# Side-chain chemistry of a minibinder against a 4-carboxymuconolactone decarboxylase homolog

The surface that the binder covers on its target, a homolog of 4-carboxymuconolactone decarboxylase from the Terrabacteria group, combines charged side chains, hydrophobic ones and accessible backbone.

Target sequence: MRRAASLKTTAPQPQHHTEGESMTEETKKNESLAEAMDTAYDAGIEMRRAVMGDDFVDAALERNAGKDGEELQKHISATVWGSIWNRPGLEKRDRSLLNIGMLVALRATGELRGHVRGGLRNGLTREEITEAVLHTAGYCGAPAALSAMKVVQEVLEEVLGPKES

Starting binder, a helical miniprotein of 66 residues: SLEDLSDEELAAAFLQAAADLAADPSGTNRERFRRVRDEIRRRIRAGGASPALQRFLVDVYERLLN

Folding the sequences together gives this model.
Amino acid sequence: MRRAASLKTTAPQPQHHTEGESMTEETKKNESLAEAMDTAYDAGIEMRRAVMGDDFVDAALERNAGKDGEELQKHISATVWGSIWNRPGLEKRDRSLLNIGMLVALRATGELRGHVRGGLRNGLTREEITEAVLHTAGYCGAPAALSAMKVVQEVLEEVLGPKES
Amino acid sequence: SLEDLSDEELAAAFLQAAADLAADPSGTNRERFRRVRDEIRRRIRAGGASPALQRFLVDVYERLLN
């Protein structure tokens, strides 16, 4: 942080650490940020398991362990799951419903399959999920909604069986 | 009968029926598994399943995909 300077050009600031034992202000800040991110990551994994299930999370972690995508997965776990999903302003089920709508618009069918199952885990019904996809036709266009409904139907049939007549 | 089981008892019955079917894939064990599965699905569709039972069924099918 900059200090306000008076009429003179320098105010001595003994900000130096002694060699070998002292930590700089930058080092302490970096360690504090790392600790905060570790805390957010742990909270994020806990939330992701609550929403998506242990098997889902274990598979995702295993798939990315030691690979190019590992740091991206850690970032998403810390920020999306650890910060955003832990906010009190929407219930888990409502966040799942919102995600389903956004994934329709993005045409992200792989992520959509996961979040349809996560939505069921969060208490969404078959009817709520299909109604949400129907809703997107008016805002995202019929082709996106039709493609999404095909994926949604597959997941719902896998878990709940054929639609009852 | 299955209708009289609590959601917790029904989930336990599902796991037992799945284990029995894996050990002995007889027609009897397939039918028992199907009846337990269908009762869980019925409760979810009717809106009478606990949140835990709904999570349980989703988690079972997540394992089957892996």
């Amino acid at each position: 942080m900059r200090r306000a300077a008076s009429l003179k050009t320098t105010a001595p600031q003994p900000q130096h650490h002694t060699e070998g034992e002292s930590m700089t202000e930058e080092t302490k800040k970096n360690e504090s940020l790392a600790e905060a991110m570790d805390t957010a990551y742990d909270a994020g994994i806990e939330m992701r398991r609550a929403v998506m299930g242990d098997d889902f999370v274990d598979a995702a972690l295993e798939r990315n362990a030691g690979k190019d995508g590992e740091e991206l997965q850690k970032h998403i776990s810390a920020t999306v799951w650890g910060s955003i999903w832990n906010r009190p302003g929407l219930e888990k089920r409502d966040r799942s419903l919102l995600n389903i709508g956004m994934l329709v618009a993005l045409r992200a069918t792989g992520e959509l399959r996961g979040h349809v199952r996560g939505g069921l885990r969060n208490g969404l019904t078959r009817e709520e999920i299909t109604e949400a996809v129907l809703h997107t036709a008016g805002y995202c266009g019929a082709p996106a909604a039709l493609s999404a409904m095909k994926v949604v139907q597959e997941v719902l049939e896998e878990v709940l069986g054929p639609k009852e007549s | 009968s299955l209708e009289d089981l609590s959601d917790e008892e029904l989930a336990a019955a599902f796991l037992q029926a799945a284990a029995d079917l894996a050990a002995d894939p007889s027609g009897t064990n397939r039918e028992r598994f199907r009846r337990v599965r269908d009762e869980i699905r019925r409760r979810i569709r009717a809106g009478g399943a606990s949140p835990a039972l709904q999570r349980f069924l989703v988690d079972v099918y997540e394992r089957l995909l892996n």

Three stretches of the target form the site. One supplies D55 and F56, another presents R117, L120 and R121 on a helix with L124 in the following loop, and the third runs from the helical E158, V159 and L160 into a loop bearing E164. The binder meets them with its second and third helices.

None of these binders has been made or assayed, and all structures and outcomes are computational predictions. Each trial mutates the binder and is compared with the working design, the best sequence up to that point.

## Trial 1. D59E

Binder D59, on the third helix, forms a salt bridge with target R121. D59E keeps the charge and adds one methylene group. Predicted binding is greatly reduced, and the mutation is dropped. The variant cannot be placed reliably on the target, so its contacts are unknown. Charge alone appears insufficient here, perhaps because the shorter aspartate holds its carboxylate at a more suitable distance.

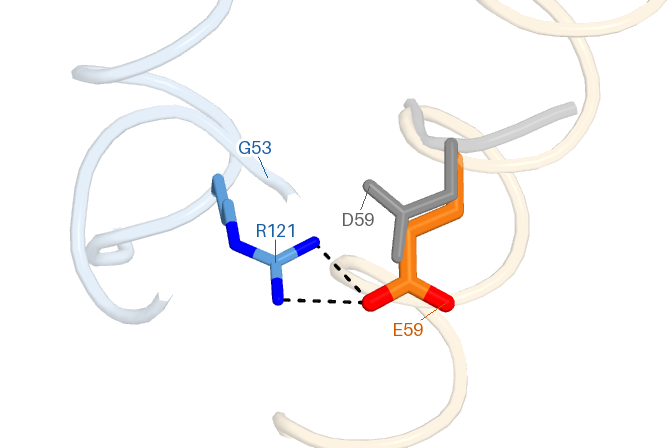
D59E near target G53 and R121, with the old side chain in gray, the new one in orange and target residues in blue. Each close-up shows one of several predicted models, with close polar atoms joined by dashes; the description keeps to bonds found in a majority of the models.

## Trial 2. I44F

On the binder's second helix, I44 rests against target L160. I44F exchanges this branched side chain for an aromatic ring. The mutation is predicted to impair binding severely, and I44 stays. No dependable model of the complex emerges. Since both residues are hydrophobic, the likely difficulty is the size or shape of the ring.

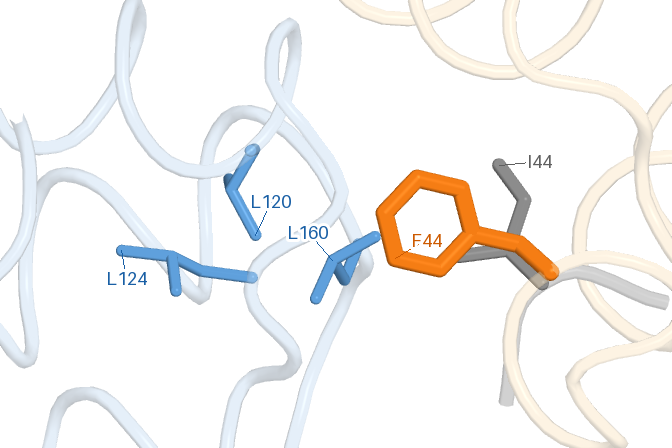
I44F with target L120, L124 and L160.

## Trial 3. L15E and Y61H

L15E places a charge on the binder's first helix, where L15 has no steady contact with the target. Y61H shrinks a third-helix ring that lies against target E158 and V159. Predicted affinity is higher, and both mutations enter the working design.

H61 keeps the tyrosine's packing and adds a hydrogen bond to the backbone of E158, while E15 makes no lasting contact. The new bond is a plausible contributor, but the two mutations are never tried separately, so neither can be given the credit.

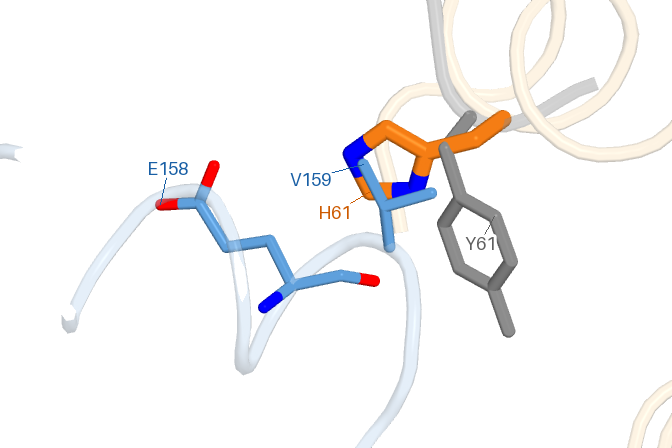
Y61H beside target E158 and V159.

## Trial 4. R55V

Binder R55 packs against target R121, bringing two positive charges close together. R55V substitutes a small, neutral side chain. Predicted binding is essentially unchanged, and the working design keeps R55. Valine still touches R121, without the like-charge pairing. The repulsion may cost little, or its relief may be offset by valine's weaker preference for helices.

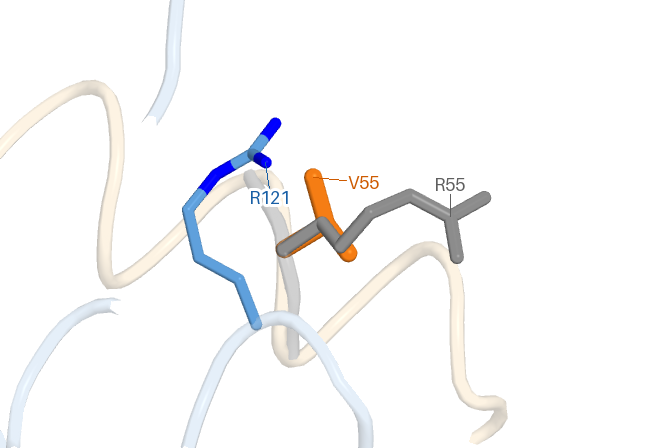
R55V next to target R121.

## Trial 5. E62N and R63H

Binder E62 lies against target D55 and F56 and forms a salt bridge with R117. In the working design, its neighbor R63 both touches and pairs with target D55. E62N and R63H remove the two formal charges. The pair leaves predicted affinity about the same and is not adopted.

N62 only grazes target M52, D55, F56 and R117, whereas H63 packs against D55 and hydrogen-bonds to it. The two salt bridges thus seem replaceable, possibly because exposed ion pairs gain little over their interactions with water.

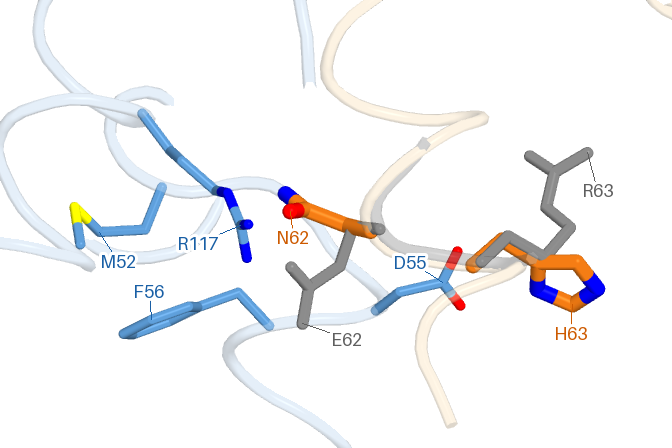
E62N and R63H with target M52, D55, F56 and R117.

## Trial 6. R55G and V58A

R55G removes the binder side chain beside target R121, and V58A trims a valine that nestles among target R117, L120 and R121. Together they are predicted to impair binding greatly, and both are discarded. The model finds no convincing placement for this variant.

Trial 4 suggests that arginine itself is dispensable at position 55, but glycine could destabilize the helix, and alanine could leave a gap at position 58. Either might explain the result.

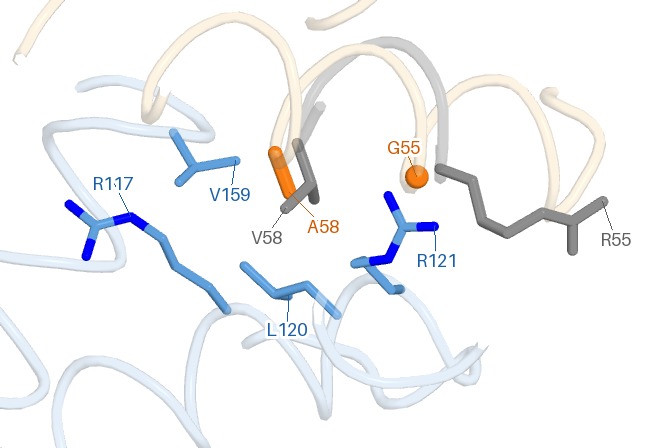
R55G and V58A with target R117, L120, R121 and V159.

## Trial 7. I44K and R45Q

I44K puts a charge in place of the binder isoleucine that contacts target L160. R45Q neutralizes an arginine that, in the working design, only brushes target L160 and P162. Predicted affinity is far lower, so neither is kept.

The bound arrangement is too uncertain to yield contacts. Lysine is a poor chemical partner for leucine, and position 44 has already proved sensitive in the predictions, although R45Q may also contribute.

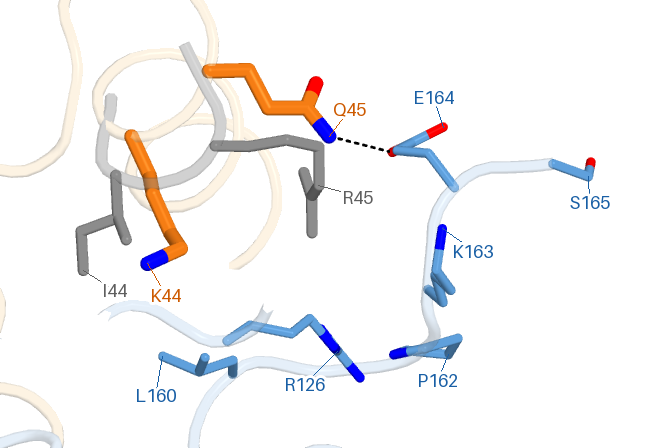
I44K and R45Q near target R126, L160, P162 and E164.

## Trial 8. Q54E

Binder Q54, on the third helix, hydrogen-bonds to the backbone of target L120 and L124. Q54E preserves its shape but turns the amide into a carboxylate. Predicted binding is sharply reduced, and Q54 remains.

No reliable complex is obtained. An amide can donate hydrogen bonds to backbone carbonyls, which often lie exposed at the end of a helix. A charged glutamate cannot, and would probably be repelled by those oxygens.

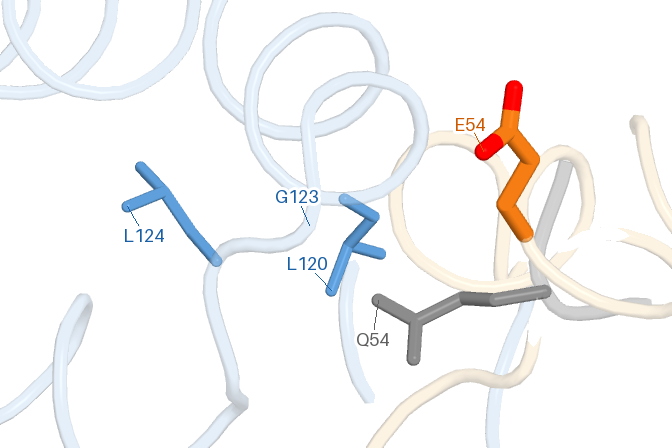
Q54E, overlaid on the earlier design's pose, with target L120, G123 and L124.

## Trial 9. A49F

A49 lies in the loop between the binder's second and third helices and has no persistent target contact. A49F introduces a large ring there. This is predicted to impair binding markedly and is rejected. The variant has no well-defined position on the target. Interface contacts do not explain the loss, though the ring might disturb the loop that links the two binding helices.

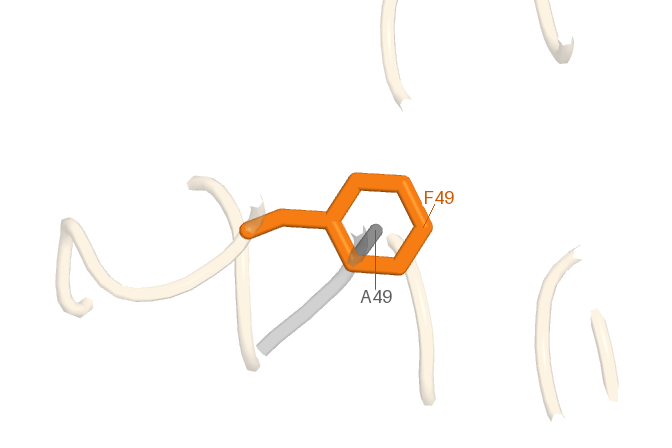
A49F, with no target residue near enough to draw.

## Trial 10. F33Y

F33Y adds a hydroxyl group to a ring on the binder's second helix that makes no steady contact with the target. Predicted binding is improved, and Y33 joins the working design. Like the phenylalanine, the tyrosine has no regular partner on the target. The contacts therefore offer no explanation, and an effect on the binder's own fold is only a possibility.

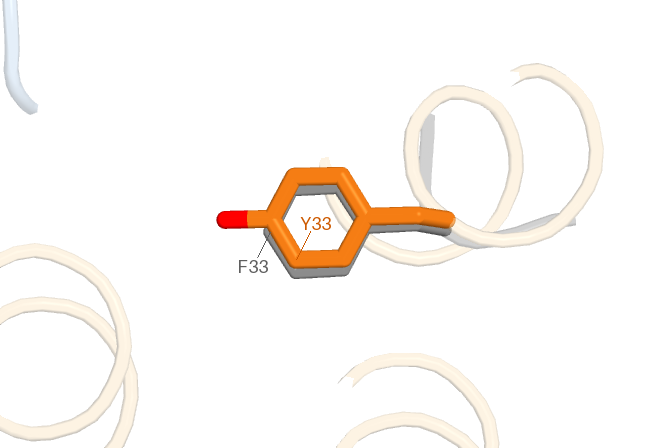
F33Y, with no target residue within drawing range.

## Trial 11. E62K and R63Q

E62K reverses the charge of the binder residue that pairs with target R117 and touches D55 and F56. R63Q neutralizes the binder's salt-bridge partner for target D55. Predicted affinity is much lower, and the pair is set aside.

K62 now brings a positive charge close to R117 and loses the glutamate's packing, while Q63 hydrogen-bonds to D55. Neutral residues at both positions are tolerated in trial 5, which points toward repulsion from R117 as the cause, without excluding a role for Q63.

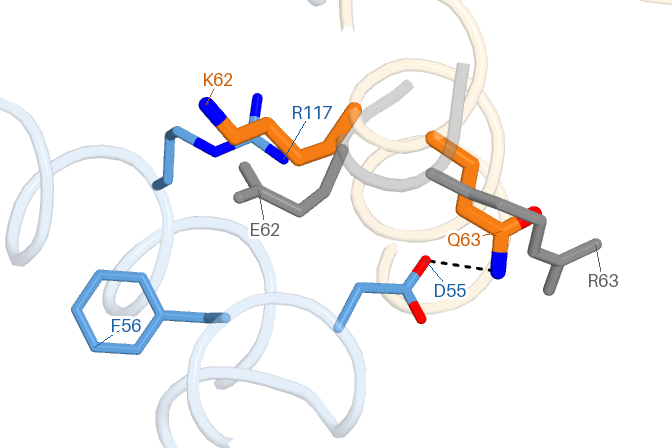
E62K and R63Q with target D55, F56 and R117.

## Trial 12. L57E

Binder L57, on the third helix, makes a hydrophobic contact with target V159. L57E replaces it with an acid. The change is predicted to impair binding heavily and is not carried forward. The model cannot settle on a bound pose. A carboxylate pressed against valine would probably give up its surrounding water without gaining a polar partner.

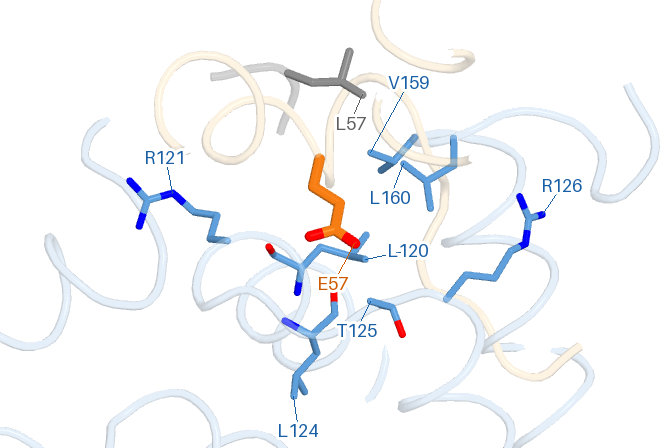
L57E, superimposed on the earlier design's pose, with target residues including L120, L124, V159 and L160.

## Trial 13. L57Y and R63H

L57Y enlarges the binder side chain resting on target V159, and R63H replaces the arginine paired with target D55. Predicted binding is strongly reduced, leaving the working design as it is.

Locally the contacts look favorable. Y57 packs against V159 and hydrogen-bonds to its backbone, H63 touches D55 and bonds to it through both backbone and side chain, and binder D59 gains packing against target R121. However, binder R41, V58 and E62 lose their packing against target G161, R117 and D55, respectively. Since H63 is tolerated alongside N62 in trial 5, the likelier cause is a bulky tyrosine shifting the interface.

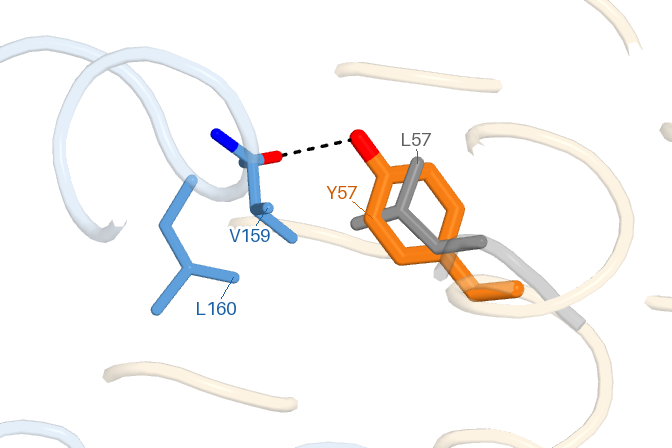
L57Y beside target V159 and L160.

## Trial 14. L57Y and D59S

Here L57Y, at the contact with target V159, is combined with D59S, which removes the charge that pairs with target R121. Predicted affinity is far lower, and both mutations are dropped. No trustworthy pose is available for inspection. Crowding at position 57 and loss of the salt bridge are both plausible causes, and this trial cannot separate them.

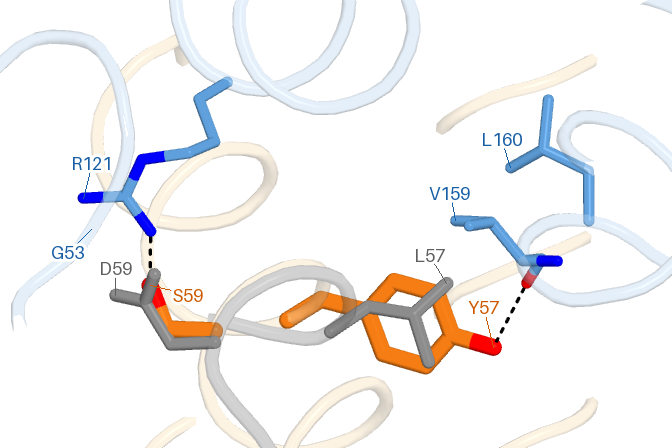
L57Y and D59S with target G53, R121, V159 and L160.

## Trial 15. R41K and D59G

Binder R41 reaches from the second helix to hydrogen-bond with the backbone of target E158, V159 and L160, and it lies against L160 and G161. R41K keeps its charge, while D59G removes the side chain paired with target R121. The combination is predicted to impair binding severely and is discarded.

The variant's placement is uncertain. Lysine's single amino group is unlikely to reproduce the spread of bonds made by arginine's guanidinium group. Glycine also forfeits a salt bridge and may loosen the third helix, so the cause is ambiguous.

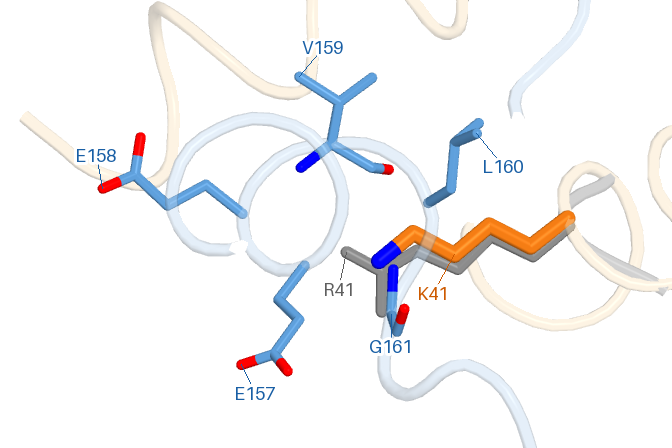
R41K, laid onto the earlier design's pose, with target E157 through G161.

## Trial 16. F56L and L65S

Binder F56 and L65 both sit on the third helix without steady target contacts. F56L substitutes a smaller hydrophobic residue, and L65S a small polar one. Predicted affinity is higher, and the working design takes up both.

Neither new side chain engages the target consistently, so the contacts leave the gain unexplained. One or both may alter how this helix sits within the binder.

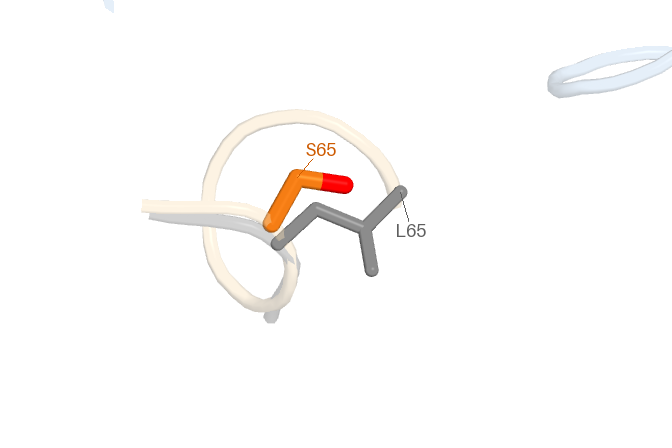
L65S, with no target residue close enough to show.

## Trial 17. L57I

L57I keeps the size and hydrophobicity of the binder residue against target V159 but moves its branch point. Predicted binding is about unchanged, and leucine is retained. I57 makes only a glancing contact with V159. Close packing there may matter less than having a nonpolar side chain of roughly this volume.

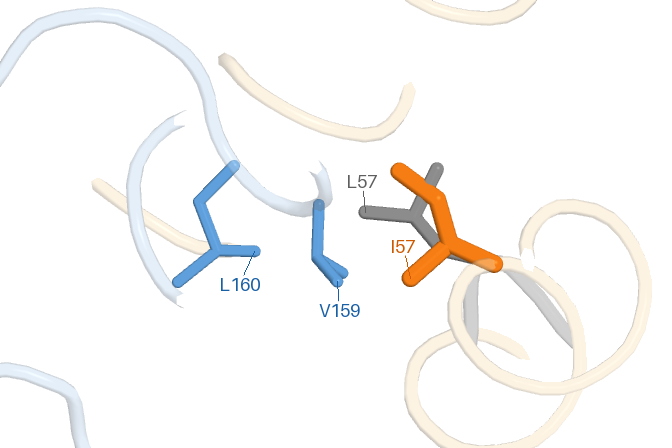
L57I with target V159 and L160.

## Trial 18. L57F

L57F replaces the same binder leucine, the partner of target V159, with an aromatic ring. Predicted binding is greatly reduced, and L57 stays.

F57 still packs against V159, and binder H61 regains a hydrogen bond to the target's E158 backbone that the current working design lacks. Yet binder R41 and E62 lose their packing against target G161 and D55, as they do in trial 13. This recurrence, now from a single mutation, suggests that a ring at position 57 displaces contacts across the interface.

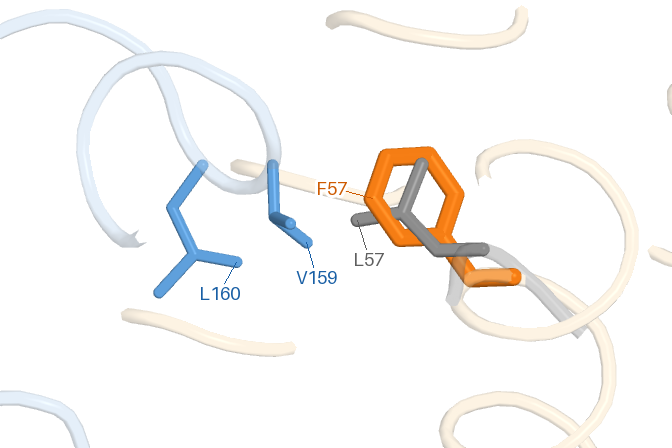
L57F next to target V159 and L160.

## Trial 19. R41K and H61R

R41K alters the binder residue that bonds to the backbone of target E158, V159 and L160. H61R replaces the ring lying against E158 and V159 with a long, positive side chain. Predicted affinity is much lower, and neither mutation is adopted.

The model gives no credible complex, despite the chance of a salt bridge between R61 and E158. Both variants containing K41 fare badly, consistent with a need for arginine, but each carries a second mutation that could be responsible.

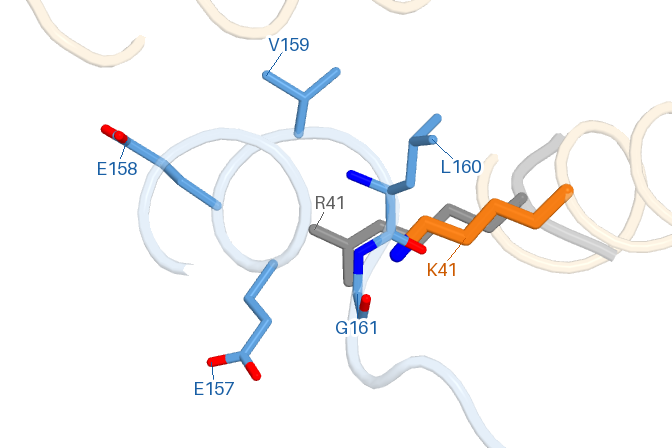
R41K near target E157, E158, V159, L160 and G161.

## The final design and the target's preferences

The best design is that of trial 16, which carries L15E, F33Y, F56L, Y61H and L65S. Its predicted binding is greatly improved over the start, and its interface is modelled with confidence.

Final sequence: SLEDLSDEELAAAFEQAAADLAADPSGTNRERYRRVRDEIRRRIRAGGASPALQRLLVDVHERLSN

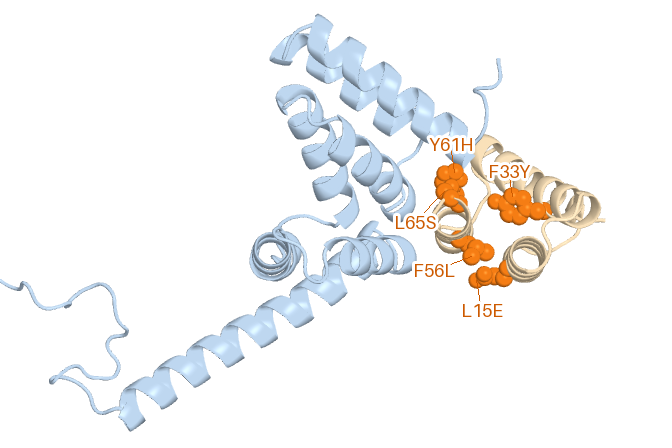
The final complex, with the target in pale blue, the binder in pale orange and side chains that differ from the start as orange spheres.

Of the five mutated positions, only 61 steadily contacts the target, so positions away from the interface deserve attention too. At the interface, the predictions favor hydrogen-bond donors facing the target's backbone: glutamine at binder position 54 for L120 and L124, and probably arginine at 41 for E158 through L160. They also favor aliphatic side chains of moderate size, with isoleucine at 44 against target L160, leucine or isoleucine at 57 against V159 and, less certainly, valine at 58 among R117, L120 and R121. Histidine suits position 61, against E158 and V159, although its hydrogen bond is absent from the final model.

Among the charged contacts, aspartate is preferred at binder position 59, opposite target R121. Position 55 accepts arginine or valine, and positions 62 and 63 accept either glutamate and arginine or asparagine and histidine. Binder R45 pairs with target E164 in the final model, but its importance is not isolated.

The predictions argue against aromatic rings at binder positions 44, 49 and 57, and against glutamate at 54, 57 and 59. On the weaker evidence of paired mutations, they also discourage lysine at 41, 44 and 62, and glycine within the third helix.